Antibody substitutions against a DUF4398 domain-containing protein

The target is a DUF4398 domain-containing protein from Candidatus Pelagibacterales: MKKILITLSLVLFTSSVYAGSCPNMAKSLDDMIAEAQLLRDQGMAAHDAGDHARSEELLNQAMELFKS

Our starting antibody Fv, with each chain numbered sequentially: VH: QVQLVQSGAEVKKPGASVKVSCKASGYSTTLVILHWVRQAPGQRLEWMGDITFESGHTGYNQKFKGRVTITRDTSASTAYMELSSLRSEDTAVYYCARLPVTLKFSWGQGTLVTVSS VL: DIVMTQSPLSLPVTPGEPASISCRSRQSLLSSFGNNLLAWYLQKPGQSPQLLIYKGSNRASGVPDRFSGSGSGTDFTLKISRVEAEDVGVYYCFQDLQYTPTFGGGTKLEIK

Predicted complex (target, then binder):
Amino acid sequence: MKKILITLSLVLFTSSVYAGSCPNMAKSLDDMIAEAQLLRDQGMAAHDAGDHARSEELLNQAMELFKS
Amino acid sequence: QVQLVQSGAEVKKPGASVKVSCKASGYSTTLVILHWVRQAPGQRLEWMGDITFESGHTGYNQKFKGRVTITRDTSASTAYMELSSLRSEDTAVYYCARLPVTLKFSWGQGTLVTVSS
Amino acid sequence: DIVMTQSPLSLPVTPGEPASISCRSRQSLLSSFGNNLLAWYLQKPGQSPQLLIYKGSNRASGVPDRFSGSGSGTDFTLKISRVEAEDVGVYYCFQDLQYTPTFGGGTKLEIK
């Protein structure tokens, strides 16, 4: 049991790079950050154009990305 | 990833209406703005309108205002686009999409609507 | 509405050669945070459009690095360093900074 786990942890360390491990989680986080930035930028453009309802919608959506 | 699955192809006569559905699946809790875009044969992409899924708030391309109604059913994770008073020039593929507001973009597979006498 | 003008309309390319597509916006697409809210889509024959580039220069996930976007404000360029057969289709620029969102007229890339 313990010797098999040590061997598997070495294999898992190399194979989990592309299967849904920490690199995939970091990429998903990067995508979420970029989405929030796009929504923020669009929200402020709507605000500057006087469309306050659309601005609040976009900014609220950006903030909702960070609620668990 | 969000998958957007649209209803099947439709054949309509002039003057009728069509309602295309777009079901979002494989993604939980994230707020989504869904867009509707059409493409007539051999022509450019044309934005029709959007809906914010949570609030139901809509916006329309003025070209289609009065003929297009976009709605959603939050419990079914489905948006709908209804186009009324169909004309032959409304023959097109209709897409739902998350546009580059978000990075995990998908387009539905498209729904061919054919308007013929 | 922001008018988006693409050139050329048609772009025949020999495989392995570079390609360049221009998109011009009547108004600046630069946000108050310094980001260009300009995207590039590829629509392959018989398929839905797929995102290639966002924010003017950022490759979307899974897009090969032979695709690059450049430009700022009103003048943007999509480059393909070496065209491959699977790159055939219509390329669209798209803005969603100013409501209503708008597409460019498209550039059809063909293998000659």

All structures and binding effects here are computed rather than measured.

1. Binding with heavy-chain T52K/V101F and light-chain S31H is predicted to worsen sharply. In the starting design, our running best, heavy-chain T52 hydrogen-bonds to target E57 and light-chain S31 to target D41, while heavy-chain V101 grazes the surface. The larger replacements may crowd the interface, but the variant cannot be placed reliably.

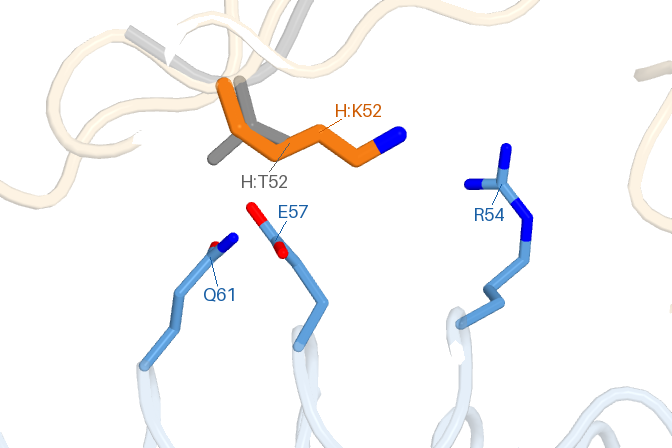
Heavy-chain T52K overlaid on the earlier pose, with the old side chain gray, the new one orange and target R54, E57 and Q61 blue. These views use one predicted model apiece and draw its polar contacts as dashes; the text counts only contacts that most of the models share.

2. Basically, heavy-chain I33L/V101L with light-chain Y99I pushes predicted binding downward. Heavy-chain I33 normally rests against target Q61, and light-chain Y99 packs and hydrogen-bonds with target R54. Isoleucine cannot supply that bond, but without a dependable structure the cause stays open.

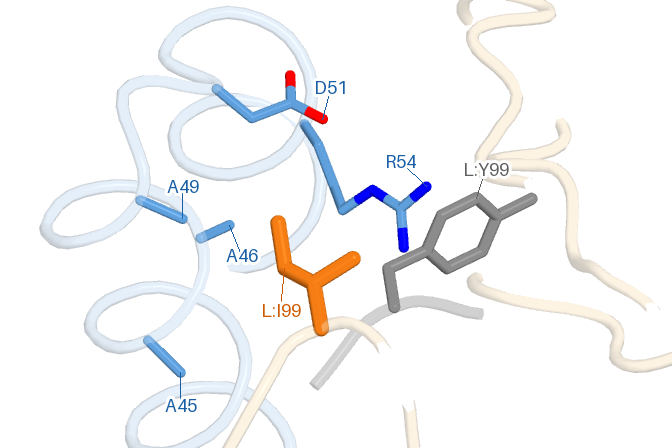
Light-chain Y99I near target A45, D51 and R54.

3. The modelled interaction between the target and the light-chain F33D variant suffers badly. The phenylalanine lies across target R40, D41 and M44. Aspartate removes that broad ring and brings negative charge toward D41. Both plausibly hurt, although the variant's pose is uncertain.

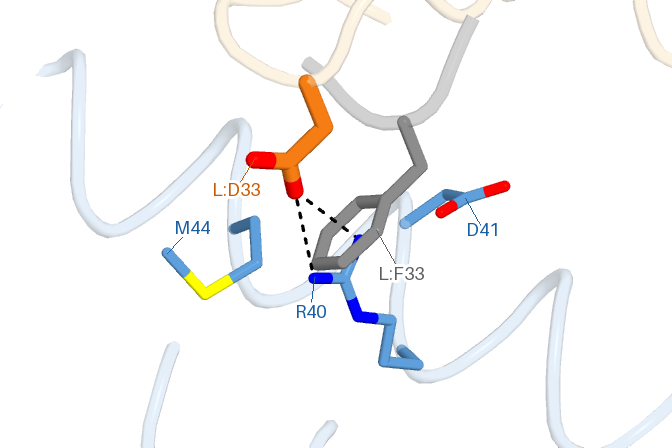
Light-chain F33D beside target R40, D41 and M44.

4. For binding to the target, heavy-chain T52I/V101S is predicted to be harmful. Isoleucine still touches target E57 but loses threonine's hydrogen bond, and the serine finds no stable partner. Light-chain L37 and L97 also lose their packing against target L38 and A45, respectively. We cannot tell which substitution is responsible.

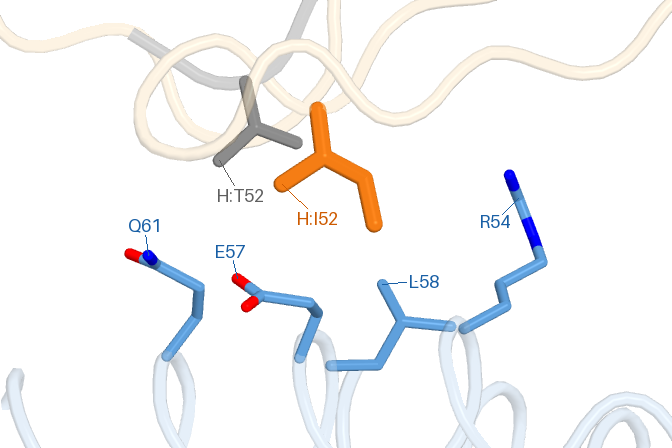
Heavy-chain T52I with target R54, E57, L58 and Q61.

5. Binding with heavy-chain L103K and light-chain Y99Q is expected to worsen greatly. The original leucine leans on target D31, and the tyrosine on target R54. You might picture lysine pairing with D31, but no trustworthy pose emerges. Perhaps these flexible polar side chains pack less well.

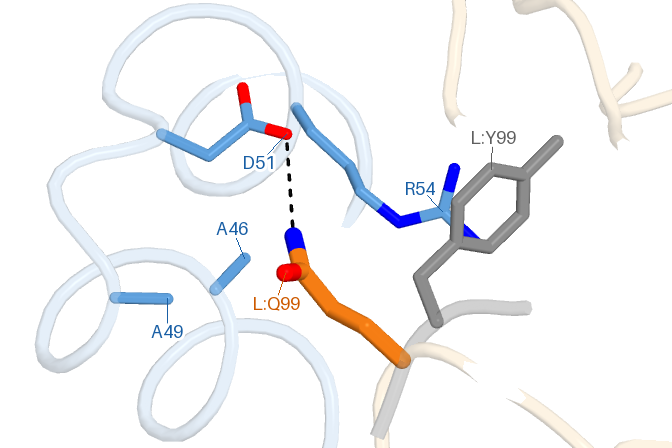
Light-chain Y99Q near target A49, D51 and R54.

6. Heavy-chain L31K with light-chain P101Y pushes computed binding upward. The leucine packs against target Q61 and E64. Lysine keeps the E64 contact and hydrogen-bonds to the backbone of target E64 and K67, a job that suits its long reach and terminal amine. The new tyrosine only brushes target Q42, while heavy-chain T52 picks up target Q61. Neither substitution is tested alone, and both enter the running best.

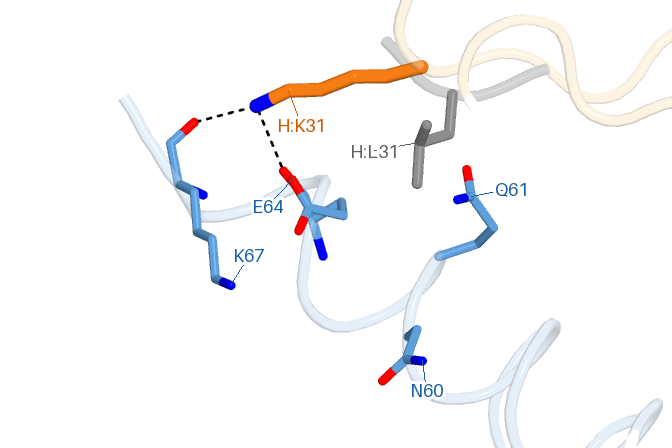
Heavy-chain L31K with target Q61, E64 and K67.

7. The predicted interaction between the target and the variant carrying heavy-chain V101I and light-chain S31G/Y99H suffers. Glycine gives up the hydrogen bond to target D41, histidine scarcely reaches target R54, and light-chain F33 slips off target M44. The isoleucine adds no lasting contact, so the light-chain losses seem the likelier explanation.

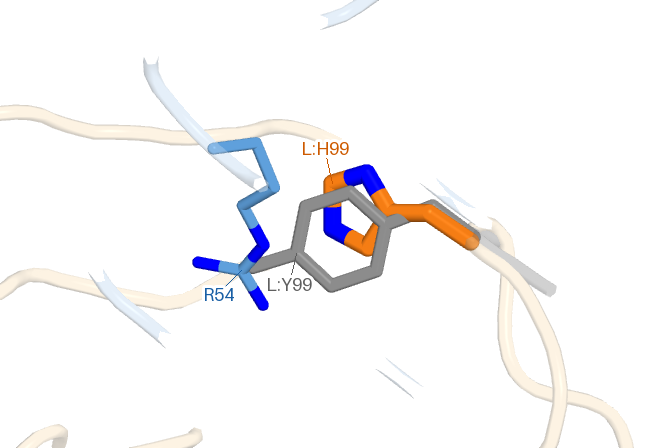
Light-chain Y99H beside target R54.

8. For modelled binding, heavy-chain I33L with light-chain L37A/Y54W is very harmful. In the running best, light-chain L37 covers target L38 and D41, and light-chain Y54, a framework residue, meets target A34. Alanine could leave a gap, tryptophan could crowd, and leucine changes the branching near target Q61. No reliable structure separates these possibilities.

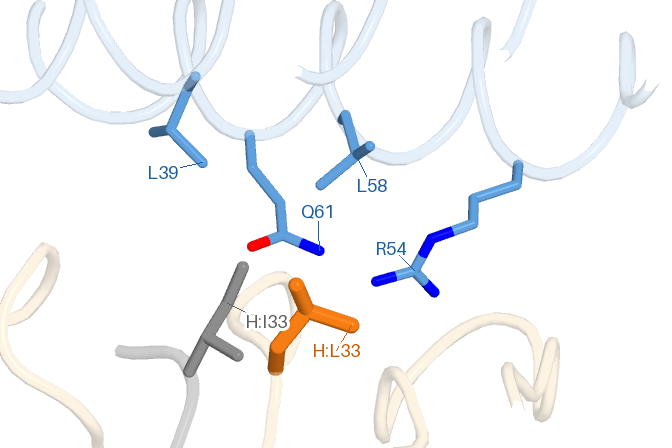
Heavy-chain I33L among target L39, R54, L58 and Q61.

9. Binding with heavy-chain I33V/L103F and light-chain Y101V worsens steeply in the prediction. This shortens the side chain against target Q61, enlarges the one against target D31 and removes the ring near target Q42. A poorer fit is plausible, though the variant's placement is unresolved.

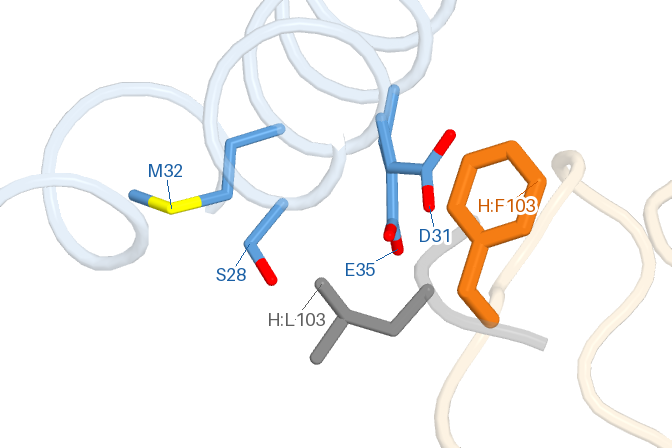
Heavy-chain L103F near target D31, M32 and E35.

10. Basically, light-chain Y99L pushes predicted binding upward. Leucine keeps the packing against target R54, and light-chain Y101 takes over hydrogen bonding to that arginine. So tyrosine is dispensable at light-chain 99 here, perhaps because leucine fits the arginine's hydrocarbon stem well. Earlier replacements at this position came with other substitutions, which clouds any comparison. Y99L joins the running best.

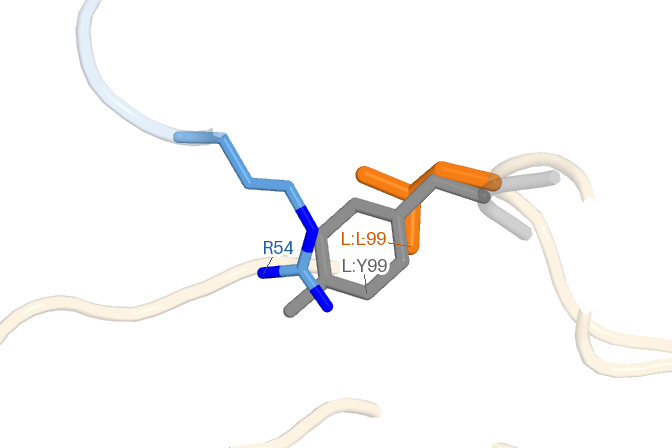
Light-chain Y99L beside target R54.

11. With heavy-chain T52D/S55T and light-chain S31W, the computed interaction suffers severely. Both original heavy-chain residues hydrogen-bond to target E57, and the light-chain serine to target D41. Aspartate may repel E57, and tryptophan may be too bulky beside D41, but we have no credible pose to check.

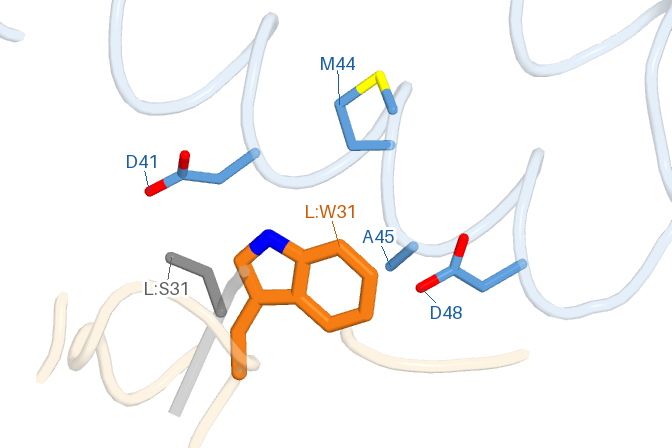
Light-chain S31W near target D41, M44, A45 and D48.

12. For binding to the target, light-chain F33I/L99Y/Y101E is predicted to be very harmful. It removes the ring over target R40, D41 and M44, reverses the helpful leucine substitution, and replaces a hydrogen-bond partner of target R54. The new contacts are uncertain, but losing the ring echoes trial 3.

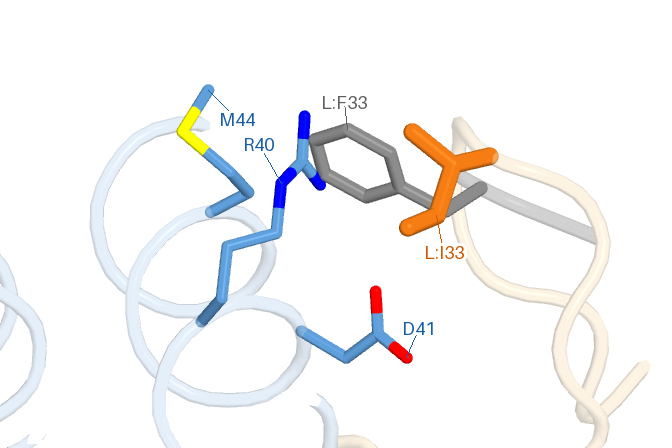
Light-chain F33I beside target R40, D41 and M44.

13. Binding with heavy-chain I33S and light-chain S31K/N35R is expected to worsen markedly. Light-chain S31 and N35 both hydrogen-bond to target D41. Positive charges sound attractive there, but long side chains may not fit where short ones do. Serine also offers less surface to target Q61. With no settled pose, these remain inferences.

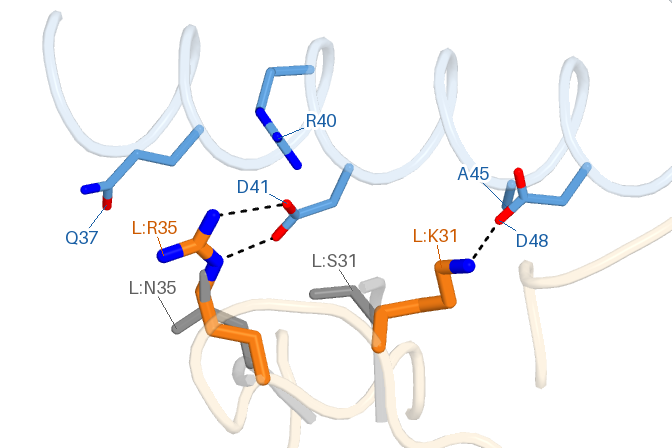
Light-chain S31K/N35R near target Q37, R40, D41 and D48.

14. Heavy-chain T52I/H57Y/T102P pushes modelled binding upward. The pose shifts. Where histidine touches target A53, R54 and E57, tyrosine packs against D51 and A53 and hydrogen-bonds to D51. Proline turns a glancing contact into packing against target E35 and L38, and heavy-chain I33 moves from target Q61 to E57 and L58. There are costs: heavy-chain 52 and 55 lose their hydrogen bonds to target E57, heavy-chain E54 approaches that like charge, and heavy-chain R98 loses its salt bridge to target E35. The new fit apparently outweighs them. T52I also appears in unfavorable trial 4, so we credit the combination, and all three enter the running best.

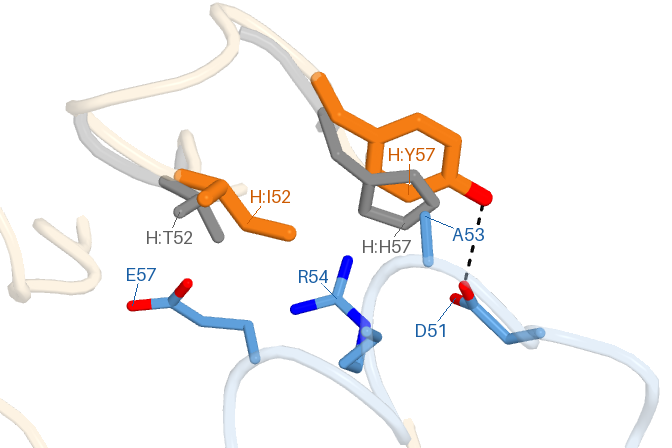
Heavy-chain T52I/H57Y with target D51, A53, R54 and E57, the earlier binder overlaid on the variant's pose.

15. The interaction between the target and the heavy-chain V32L, light-chain S32D variant is predicted to suffer. Leucine, like valine, only skims the target. Aspartate, replacing an unengaged serine, forms a salt bridge with target R40 but sits near acidic D41 and D48. Light-chain F33 also trades target D41 and M44 for Q37. Repulsion and altered packing probably outweigh the bridge.

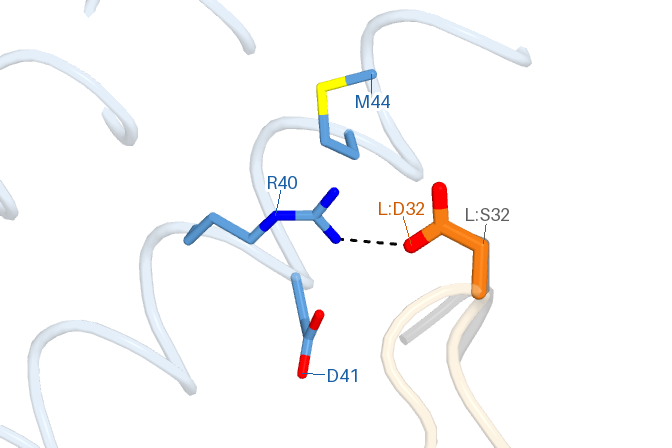
Light-chain S32D near target R40, D41 and M44.

16. For predicted binding, heavy-chain I33V/Y57L with light-chain Y101K is very harmful. Valine loses the packing against target E57 and L58, leucine cannot hydrogen-bond to target D51, and lysine finds no consistent partner. The binder shifts and gains some contacts, but heavy-chain P102 and L103 loosen their hold around target M32 and E35. The damage appears spread across several sites.

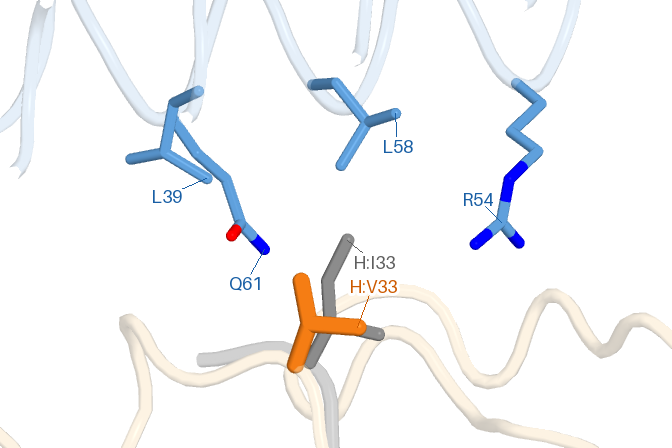
Heavy-chain I33V with target L39, R54, L58 and Q61, the earlier binder overlaid on the variant's pose.

The overall best comes from trial 14 and carries heavy-chain L31K/T52I/H57Y/T102P and light-chain Y99L/P101Y. Its interface is confidently modelled, and its predicted binding is far better than the start's: VH: QVQLVQSGAEVKKPGASVKVSCKASGYSTTKVILHWVRQAPGQRLEWMGDIIFESGYTGYNQKFKGRVTITRDTSASTAYMELSSLRSEDTAVYYCARLPVPLKFSWGQGTLVTVSS VL: DIVMTQSPLSLPVTPGEPASISCRSRQSLLSSFGNNLLAWYLQKPGQSPQLLIYKGSNRASGVPDRFSGSGSGTDFTLKISRVEAEDVGVYYCFQDLQLTYTFGGGTKLEIK

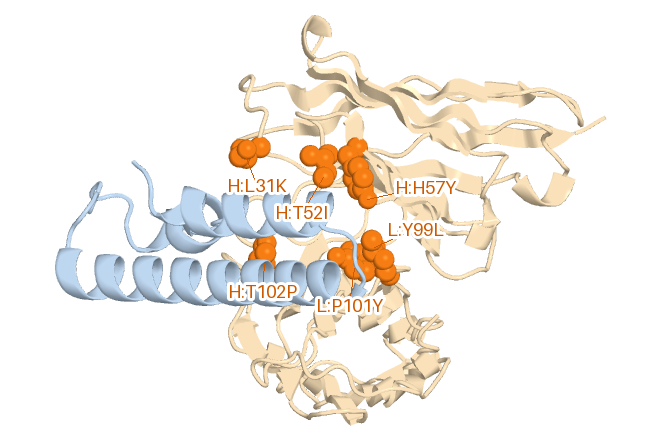
The final complex, with the target pale blue, the binder pale orange and the substituted side chains as orange spheres.

So what does this target want? Around target D41, the predictions favor compact, neutral hydrogen-bond partners at light-chain 31 and 35, with phenylalanine at light-chain 33 and leucine at light-chain 37 covering the helix. At target R54, they favor leucine at light-chain 99, alongside a salt bridge from heavy-chain D50.

On the heavy chain, the favored combination has lysine at 31 against target E64, isoleucines at 33 and 52 against target E57, tyrosine at 57 reaching target D51, and proline and leucine at 102 and 103 around target E35.

Only light-chain F33D and Y99L are tested singly, so the other preferences are less certain. With that caution, the predictions favor avoiding bulky residues at light-chain 31 and 35, new acids beside target D41 or E57, and the loss of the light-chain F33 ring or of packing at heavy-chain 33.